# Shaping a minibinder against PhoU

The target is PhoU from Chloroflexota, an accessory protein of the phosphate-specific transport system. The sequence used here may be just one domain of it.

Target sequence: MLRQSFERDLQRLQDQVSVLGSMVQKALLDSVEYLEARDLEASRRLIDDDRYINEKRFEIEADILAVIATQQPMARDLRILAAMLEIITELERIGDYGKGIAKINLMIGENELLKPLVDIPRMADKALDMLRRALDAFMRRDAEAAKAIPKEDDEVDALYNQVNRELMTFIISDPRTIEQANYLLWAAHNLERAADRVTNICERVVFMVTGTMAELDTHFDN

The starting design is a minibinder of 64 residues: RRRRRRRRDDDDNIELYRRALRLLYEFARAARSGSDSSEIARLYQEWQRLQEEVFDADFDALFR

Backbone model:
């Protein structure tokens, strides 16, 4: 195995993971924007376009496995490839949450929103900022940057709890609001889960660099 | 936290959704009527547990 050949394969694979990351970031961002705008047609297209995220993930997975089979990487190099396999799985899951928010927009349908959305877009902005920095830490192999991100999940959790409290007041005041309040809570829940997945990506970046498996969430968020 | 995968038929998903809505309605009614705070908390906690299961359900059945 030529070291320069393997390094070119690694760089190519990292670039492809970055492409998948960009597709997922756009899907998550767009899903919330279309919910805010009540753009049902755009949400339908986003749902249909999720197949491209799935296809890209399978392409990268097959490519990683081919590199493993043909290059027979040693322990550190195998850790990098194993981390990429996990990272693309987490990215696809985040894409699923974007698709979920688009489906929620369709489930609300033509009905007017109970209120202008404030905290849901803030949750999205935070989750997307965390994801961007996690992917940057992956590309730079920066374990310290990756370790710093998971504590920010507490901010997303706090926003979720705020959304939850507000929607419960609507439900208590007017039971006719129950269904839409529940849908909006599901939208917030998708964003909470997306931020959770970013924490998993950070764990894989740390493993990729250090060789140590640690659950960064278990380092106590409260 | 890893998302748990489950495969349910369409009728099971719809029933799970209906059960979650019933609990949410009971919670709202208890809170609105000024029921005992421990009963309100119990209903909310039961709804939270069921909500996680509903969230993991495949929405395609509800959507079609």
């Amino acid at each position: 195995m030529l070291r320069q050949s393997f390094e070119r394969d690694l760089q190519r694979l990292q670039d492809q993971v970055s492409v998948l990351g960009s597709m997922v970031q756009k899907a998550l961002l767009d899903s919330v924007e279309y919910l805010e705008a009540r753009d049902l047609e755009a949400s339908r297209r986003l749902i249909d376009d999720d197949r491209y995220i799935n296809e890209k993930r399978f392409e990268i997975e097959a490519d990683i496995l081919a590199v493993i089979a043909t290059q027979q990487p040693m322990a550190r190099d195998l850790r990098i490839l194993a981390a990429m396999l996990e990272i693309i799985t987490e990215l696809e899951r985040i894409g699923d949450y974007g698709k979920g928010i688009a489906k929620i927009n369709l489930m609300i349908g033509e009905n007017e929103l109970l209120k202008p959305l404030v905290d849901i877009p803030r949750m999205a902005d935070k989750a997307l900022d965390m994801l961007r920095r996690a992917l940057d830490a992956f590309m730079r192999r920066d374990a310290e940057a990756a370790k710093a991100i998971p504590k920010e999940d507490d901010e997303v959790d706090a926003l979720y709890n705020q959304v939850n409290r507000e929607l419960m007041t609507f439900i208590i005041s007017d039971p006719r609001t129950i269904e839409q309040a529940n849908y909006l809570l599901w939208a917030a829940h998708n964003l909470e889960r997306a931020a959770d997945r970013v924490t998993n990506i950070c764990e894989r970046v740390v493993f990729m660099v250090t060789g140590t498996m640690a659950e960064l969430d278990t380092h106590f968020d409260n | 936290r890893r998302r748990r995968r489950r495969r349910r038929d369409d009728d099971d998903n719809i029933e799970l959704y209906r059960r979650a809505l019933r609990l949410l309605y009971e919670f709202a009614r208890a809170a609105r009527s000024g029921s005992d705070s421990s009963e309100i908390a119990r209903l909310y906690q039961e709804w939270q547990r069921l909500q996680e299961e509903v969230f993991d359900a495949d929405f395609d059945a509800l959507f079609r």

The site is almost entirely helical. It includes target residues Lys99 to Met107 and a longer stretch from Tyr160 to Arg193, where nonpolar side chains alternate with polar and charged ones. The binder meets it with two helices and a C-terminal loop.

All structures here are computed, as is every verdict on stronger, weaker or unchanged binding; nothing is measured. Each variant is made from the best design so far, called the parent, and is compared with it.

## 1. Positions 2, 3, 32 and 63

What happens on changing binder arginine 2 to lysine, arginine 3 to glutamine, arginine 32 to asparagine and phenylalanine 63 to lysine? The variant is inferior by the score, and the starting design remains the parent.

In the binder's first helix, Arg32 lies against target Ile172 and hydrogen-bonds to the backbone of Ile172 and Ser173. The shorter asparagine keeps only the bond to Ile172. In the loop, Phe63 rests on target Ile47, Leu106 and Met107, a greasy surface where the charged lysine finds no lasting hold. Positions 2 and 3 have little contact either way, so the losses at 32 and 63 are the likelier causes.

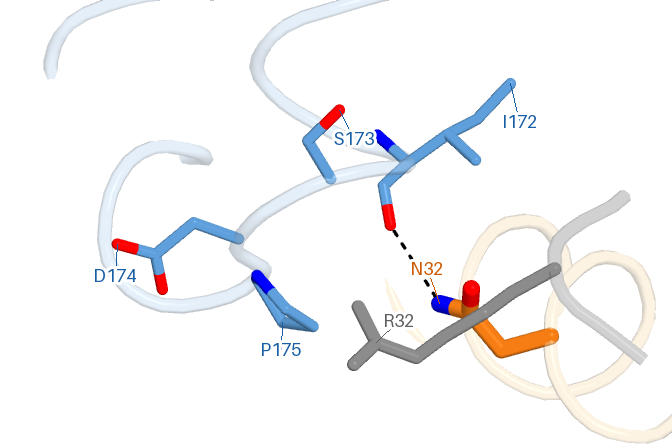
Binder arginine 32 to asparagine beside target Ile172, Ser173, Asp174 and Pro175, with the old side chain gray, the new one orange and target residues blue. Throughout, dashed lines are the polar contacts of just the one model drawn; the discussion ignores those that don't recur across predictions.

## 2. Positions 32 and 44

How does the binder fare with arginine 32 to asparagine and tyrosine 44 to asparagine? The calculation strongly disfavors the pair, and neither change is kept.

In the parent, Tyr44 on the second helix hydrogen-bonds to target Asn164 while its ring leans on Met168. The variant cannot be placed reliably on the target, so its contacts are unknown. Shortening both Tyr44 and Arg32 plausibly removes two supports at once.

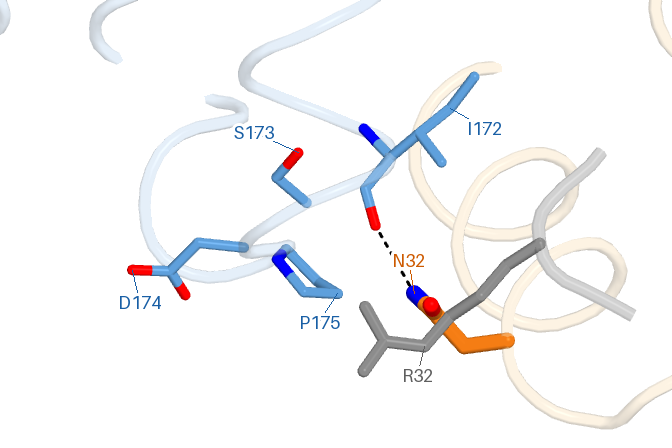
Binder arginine 32 to asparagine, shown with target Ile172, Ser173, Asp174 and Pro175.

## 3. Positions 1, 24, 54 and 55

What follows from arginine 1 to isoleucine, leucine 24 to phenylalanine, valine 54 to threonine and phenylalanine 55 to valine? Together they are predicted to diminish binding sharply, so the parent stays.

Binder Leu24 nestles among target Met168, Ile171, Ile178 and Asn182. Binder Val54 touches target Trp186, Phe55 spreads over Tyr97, His189, Asn190 and Arg193, and Arg1 has no stable partner. The variant yields no trustworthy binding geometry. Crowding at 24, added polarity at 54 and lost surface at 55 are all possible explanations.

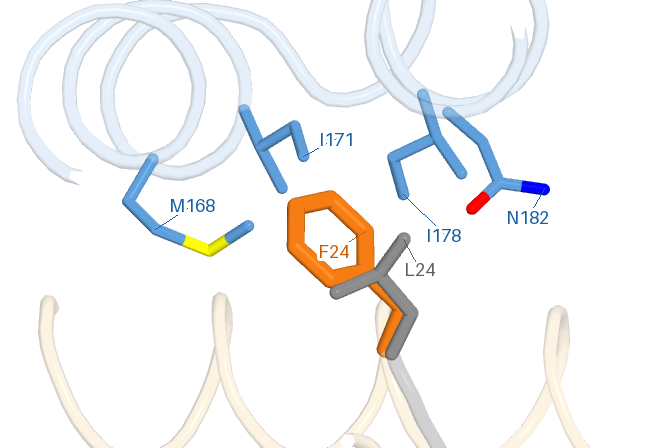
Binder leucine 24 to phenylalanine among target Met168, Ile171, Ile178 and Asn182, with the variant laid onto the earlier design's pose.

## 4. Position 27

What does phenylalanine 27 to tryptophan do alone? The score is essentially unchanged, and the change is not adopted.

Either ring, projecting from the binder's first helix, lies against target Met168 and Ile172. There appears to be room for the larger indole, but it finds no new partner.

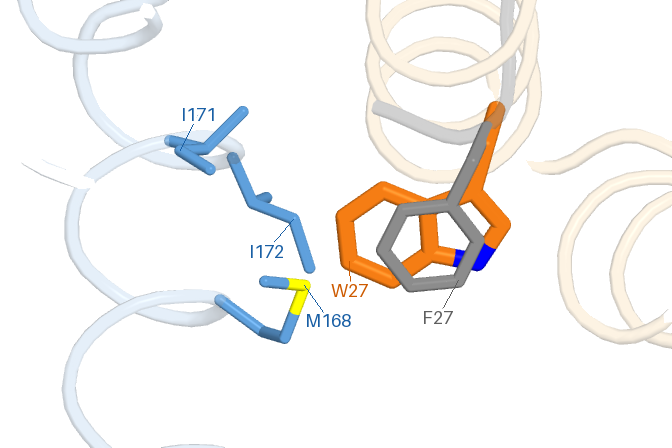
Binder phenylalanine 27 to tryptophan near target Met168, Ile171 and Ile172.

## 5. Position 32

How does arginine 32 to histidine compare with the parent? It is disfavored by the calculation, and arginine stays.

Like asparagine, histidine keeps the hydrogen bond to the backbone of target Ile172 but gives up the bond to Ser173 and the packing on Ile172. Elsewhere, binder Tyr25, Glu52 and Phe55 each lose a contact, while binder Asp60 gains a salt bridge to target Lys99.

This lone change shows that position 32 matters. Arginine probably suits it because a long aliphatic stem can cover a nonpolar residue while the tip donates hydrogen bonds to backbone carbonyls.

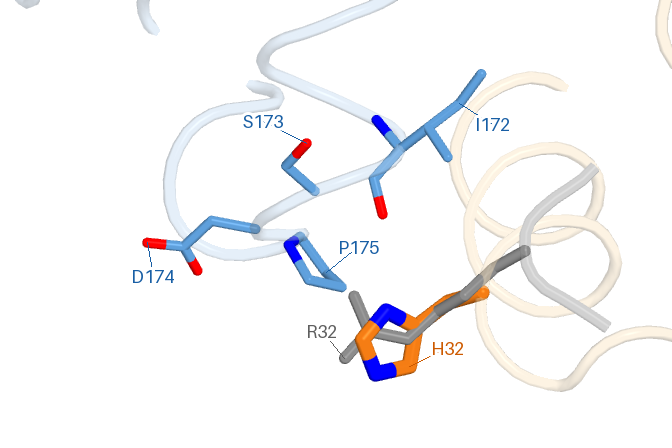
Binder arginine 32 to histidine beside target Ile172, Ser173, Asp174 and Pro175.

## 6. Positions 5, 17, 25 and 31

What comes of arginine 5 to asparagine, tyrosine 17 to leucine, tyrosine 25 to leucine and alanine 31 to valine? This set is predicted to diminish binding and is dropped.

Binder Tyr17 hydrogen-bonds to target Glu179 and Tyr183 and contacts the rings of Tyr183 and Trp186. Leucine, lacking a hydroxyl, retains only Trp186. Binder Leu25 merely grazes target Pro175 and Ile178, which tyrosine covers. Position 31 touches target Ile172 either way, and position 5 stays out of contact. Losing the two tyrosines is a reasonable explanation, though neither change is isolated.

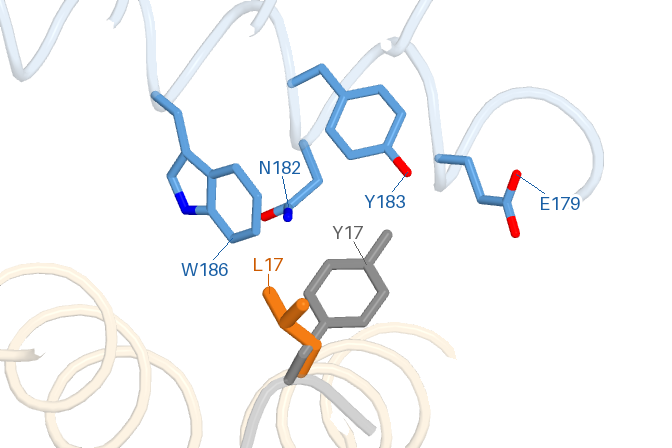
Binder tyrosine 17 to leucine with target Glu179, Asn182, Tyr183 and Trp186.

## 7. Positions 21 and 27

What is the effect of leucine 21 to methionine together with phenylalanine 27 to tryptophan? The variant is superior by the score and becomes the parent, carrying both changes.

On the first helix, binder Leu21 only skims target Ile178, Glu179 and Asn182. The longer, more flexible methionine settles onto Ile178 and Asn182. Binder Trp27 keeps its predecessor's partners, and Ala28 loses touch with target Ile171. Because Trp27 alone makes no difference to the score, the gain probably comes from Met21 or from the pairing.

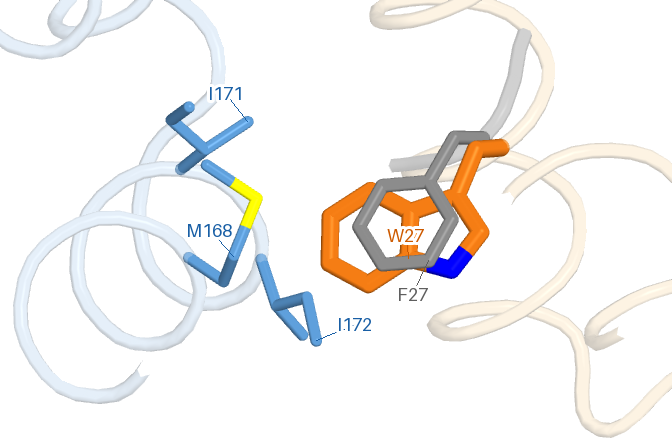
Binder phenylalanine 27 to tryptophan alongside target Met168, Ile171 and Ile172.

## 8. Position 59

How does the loop respond to phenylalanine 59 to isoleucine? The change is predicted to boost binding and is carried forward.

Binder Phe59 packs only against target Trp186. Isoleucine keeps that contact and adds Lys103, Ile104 and Met107, connecting the two stretches of the site. Nearby, binder Phe55 trades target Asn190 and Arg193 for Leu185. A compact, branched side chain seems to fit here better than a flat ring, so a smaller residue can reach more of the target.

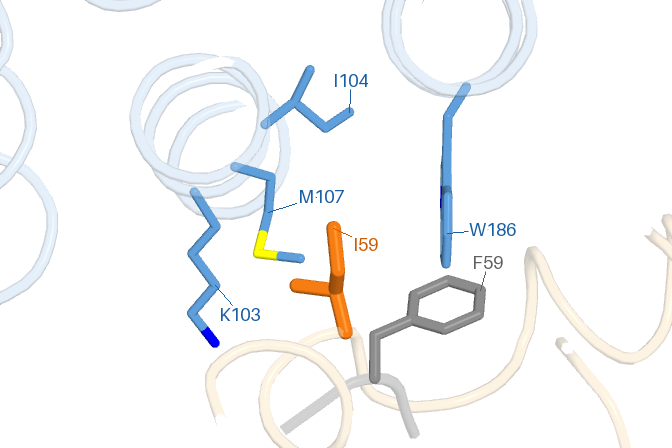
Binder phenylalanine 59 to isoleucine among target Lys103, Ile104, Met107 and Trp186.

## 9. Positions 24, 32, 44 and 52

Where do leucine 24 to valine, arginine 32 to isoleucine, tyrosine 44 to leucine and glutamate 52 to histidine leave the design? It is far inferior by the score, and all four changes are discarded.

Binder Val24 still reaches target Ile178 but falls short of Met168 and Ile171. Ile32 preserves packing on target Ile172 and Pro175 but forms no hydrogen bonds, and Leu44 likewise keeps Met168 while losing the bond to Asn164. Binder Glu52 hydrogen-bonds to target His189 and forms a salt bridge with Arg193, whereas histidine only brushes His189. The blame cannot be divided, but the pattern suggests that nonpolar contact does not replace these polar links.

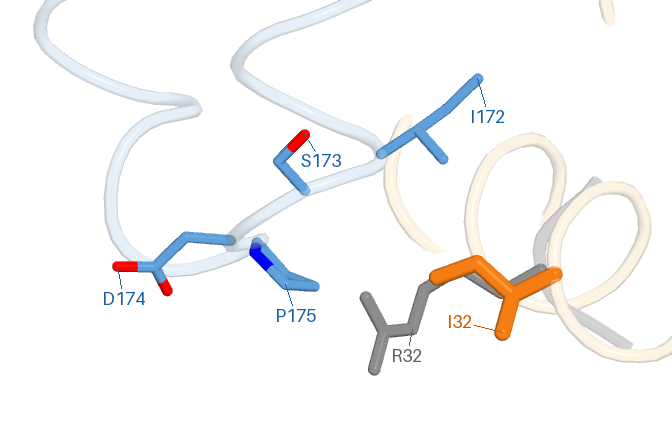
Binder arginine 32 to isoleucine next to target Ile172, Ser173, Asp174 and Pro175.

## 10. Positions 25 and 62

What results from tyrosine 25 to arginine and leucine 62 to isoleucine? The calculation favors this variant, making it the new parent.

In the outgoing parent, binder Tyr25 touches target Pro175. Arginine instead lies along Ile178 and forms a salt bridge with Glu179, a natural match for adjacent greasy and acidic residues. In the loop, Ile62 keeps target Trp186 but lets go of Met107. Binder Trp27 also gains target Ile171, and Phe55 gains Asn182 and a backbone hydrogen bond to Trp186. The salt bridge may help, but so may these wider adjustments.

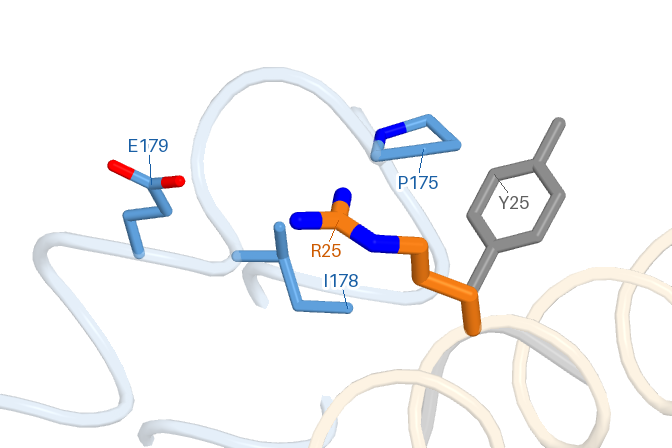
Binder tyrosine 25 to arginine with target Pro175, Ile178 and Glu179.

## 11. Positions 15, 20, 55 and 58

How do glutamate 15 to alanine, alanine 20 to methionine, phenylalanine 55 to tyrosine and aspartate 58 to proline perform together? They are predicted to boost binding, and all four pass into the parent.

Binder Tyr55 retains phenylalanine's contacts with target Asn182, Leu185, Trp186 and His189, and adds hydrogen bonds to both the side chain and backbone of Asn182. Binder Tyr17 also gains a bond to Asn182, and Gln51 gains one to target Tyr160. Met20 hardly reaches the target, and positions 15 and 58 have no regular contact. The new hydroxyl is the most visible explanation, although the other changes could affect the binder's own shape.

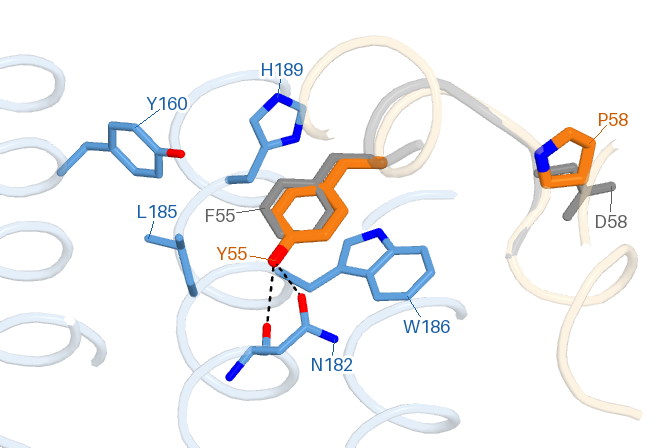
Binder phenylalanine 55 to tyrosine and aspartate 58 to proline, with target Tyr160, Asn182, Leu185, Trp186 and His189.

## 12. Position 55

What does tyrosine 55 to isoleucine do by itself? Predicted binding falls steeply, so tyrosine is retained.

Isoleucine touches only target Trp186 and His189. The packing on Asn182 and Leu185 disappears, along with all of this position's hydrogen bonds. This single change marks binder Tyr55 as an anchor, probably through both the reach of its ring and its hydroxyl.

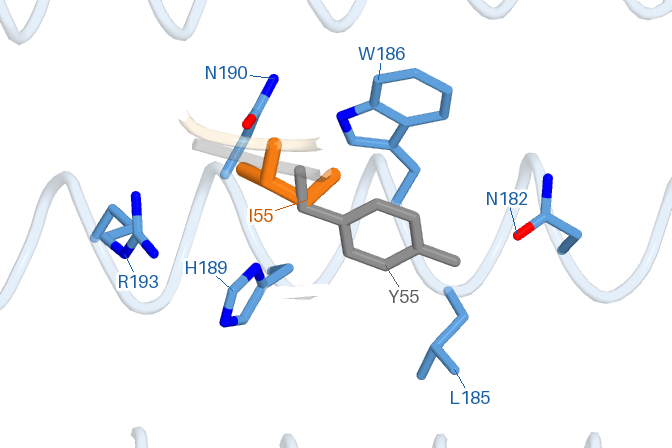
Binder tyrosine 55 to isoleucine near target Asn182, Leu185, Trp186, His189, Asn190 and Arg193.

## 13. Positions 5 and 26

What about arginine 5 to alanine with glutamate 26 to glutamine? The calculation finds little difference, and the parent is kept.

Both positions lie on the binder's first helix, and neither holds a contact with the target before or after. Removing these charges apparently leaves the interface undisturbed.

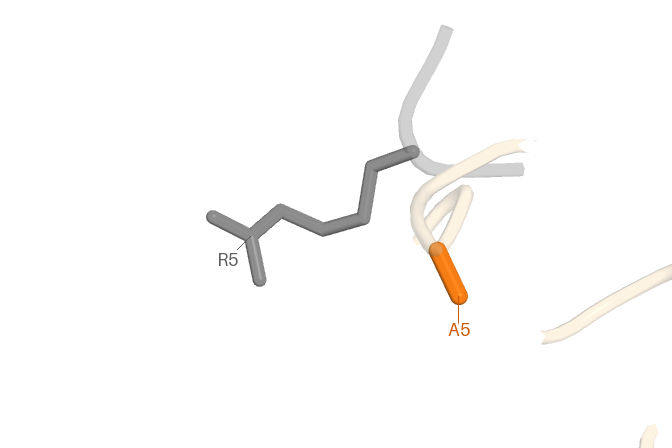
Binder arginine 5 to alanine, with the old binder laid onto the new pose and no target residue near enough to draw.

## 14. Positions 52 and 55

How does the second helix take glutamate 52 to alanine and tyrosine 55 to tryptophan? The pair is disfavored by the calculation and is not kept.

Binder Ala52 gives up the links to target His189 and Arg193. Trp55 still covers target Leu185, Trp186 and His189, but loses Asn182 and the hydrogen bonds. Three other binder contacts also vanish: Gln51 with target Tyr160, Val54 with Trp186 and Asp56 with Arg193. The setback is milder than with Ile55, which suggests that a ring preserves part of tyrosine's role. Either change could account for the decline.

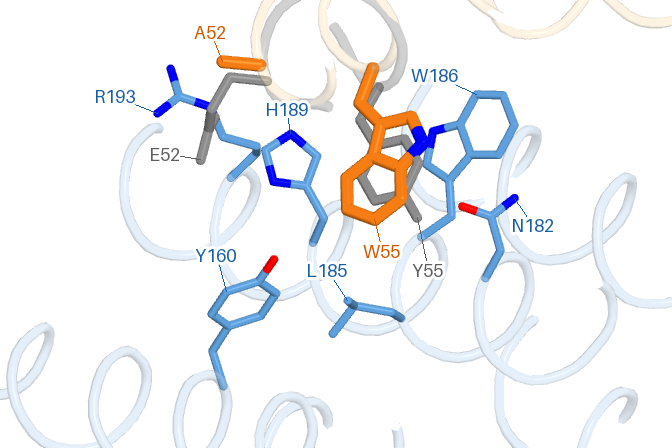
Binder tyrosine 55 to tryptophan and glutamate 52 to alanine, with target Tyr160, Asn182, Leu185, Trp186, His189 and Arg193.

## 15. Positions 10 and 26

What happens with aspartate 10 to arginine and glutamate 26 to glutamine? The variant scores about level with the parent, which stays in place.

Neither binder position engages the target, even with the charge at 10 reversed. In the loop, the backbones of Phe63 and Arg64 gain hydrogen bonds to target Lys103, and Phe63 leaves Tyr183, with no clear net effect.

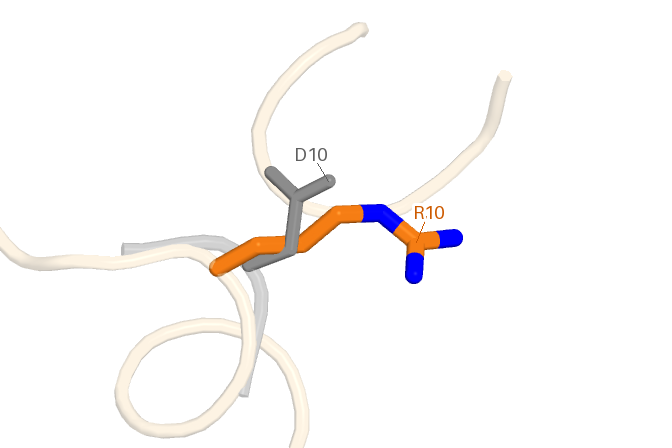
Binder aspartate 10 to arginine, with no target residue close enough to be shown.

## The resulting design

The best design overall is variant 11: RRRRRRRRDDDDNIALYRRMMRLLREWARAARSGSDSSEIARLYQEWQRLQEEVYDAPIDAIFR

It carries Ala15, Met20, Met21, Arg25, Trp27, Tyr55, Pro58, Ile59 and Ile62. It is far superior to the start by the score, and its interface is predicted with confidence. In this final model Arg25 still lies on target Ile178, but its salt bridge to Glu179 is absent, so that link is uncertain.

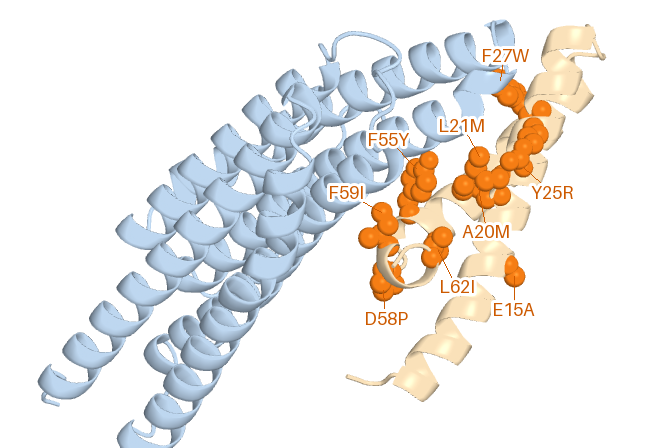
The whole final complex, with the target pale blue, the binder pale orange and side chains that differ from the start as orange spheres.

## What this target wants

The predictions favor nonpolar cover for target Met168, Ile171, Ile172 and Ile178, supplied by binder Leu24, an aromatic ring at 27 and Trp47, with Met21 reaching toward Asn182. Around target Trp186, they favor tyrosine at binder position 55, which packs broadly and bonds to Asn182, and isoleucine at 59, which reaches Lys103, Ile104 and Met107.

The favored designs also keep their polar links. Binder Arg32 grips the target backbone at Ile172 and Ser173, Tyr17 and Tyr44 bond to target Asn182 and Asn164, and Glu52 and Asp56 meet target Arg193. Single changes support Arg32, Tyr55 and Ile59 most directly; the other preferences rest on contacts and grouped changes.

The calculations argue against shortening Arg32 or placing a small branched residue at 55. More tentatively, they discourage resizing Leu24, stripping the polar groups from 17, 44 or 52, and putting a charge at 63. Altering charges away from the interface, at 5, 10 and 26, is predicted to do little.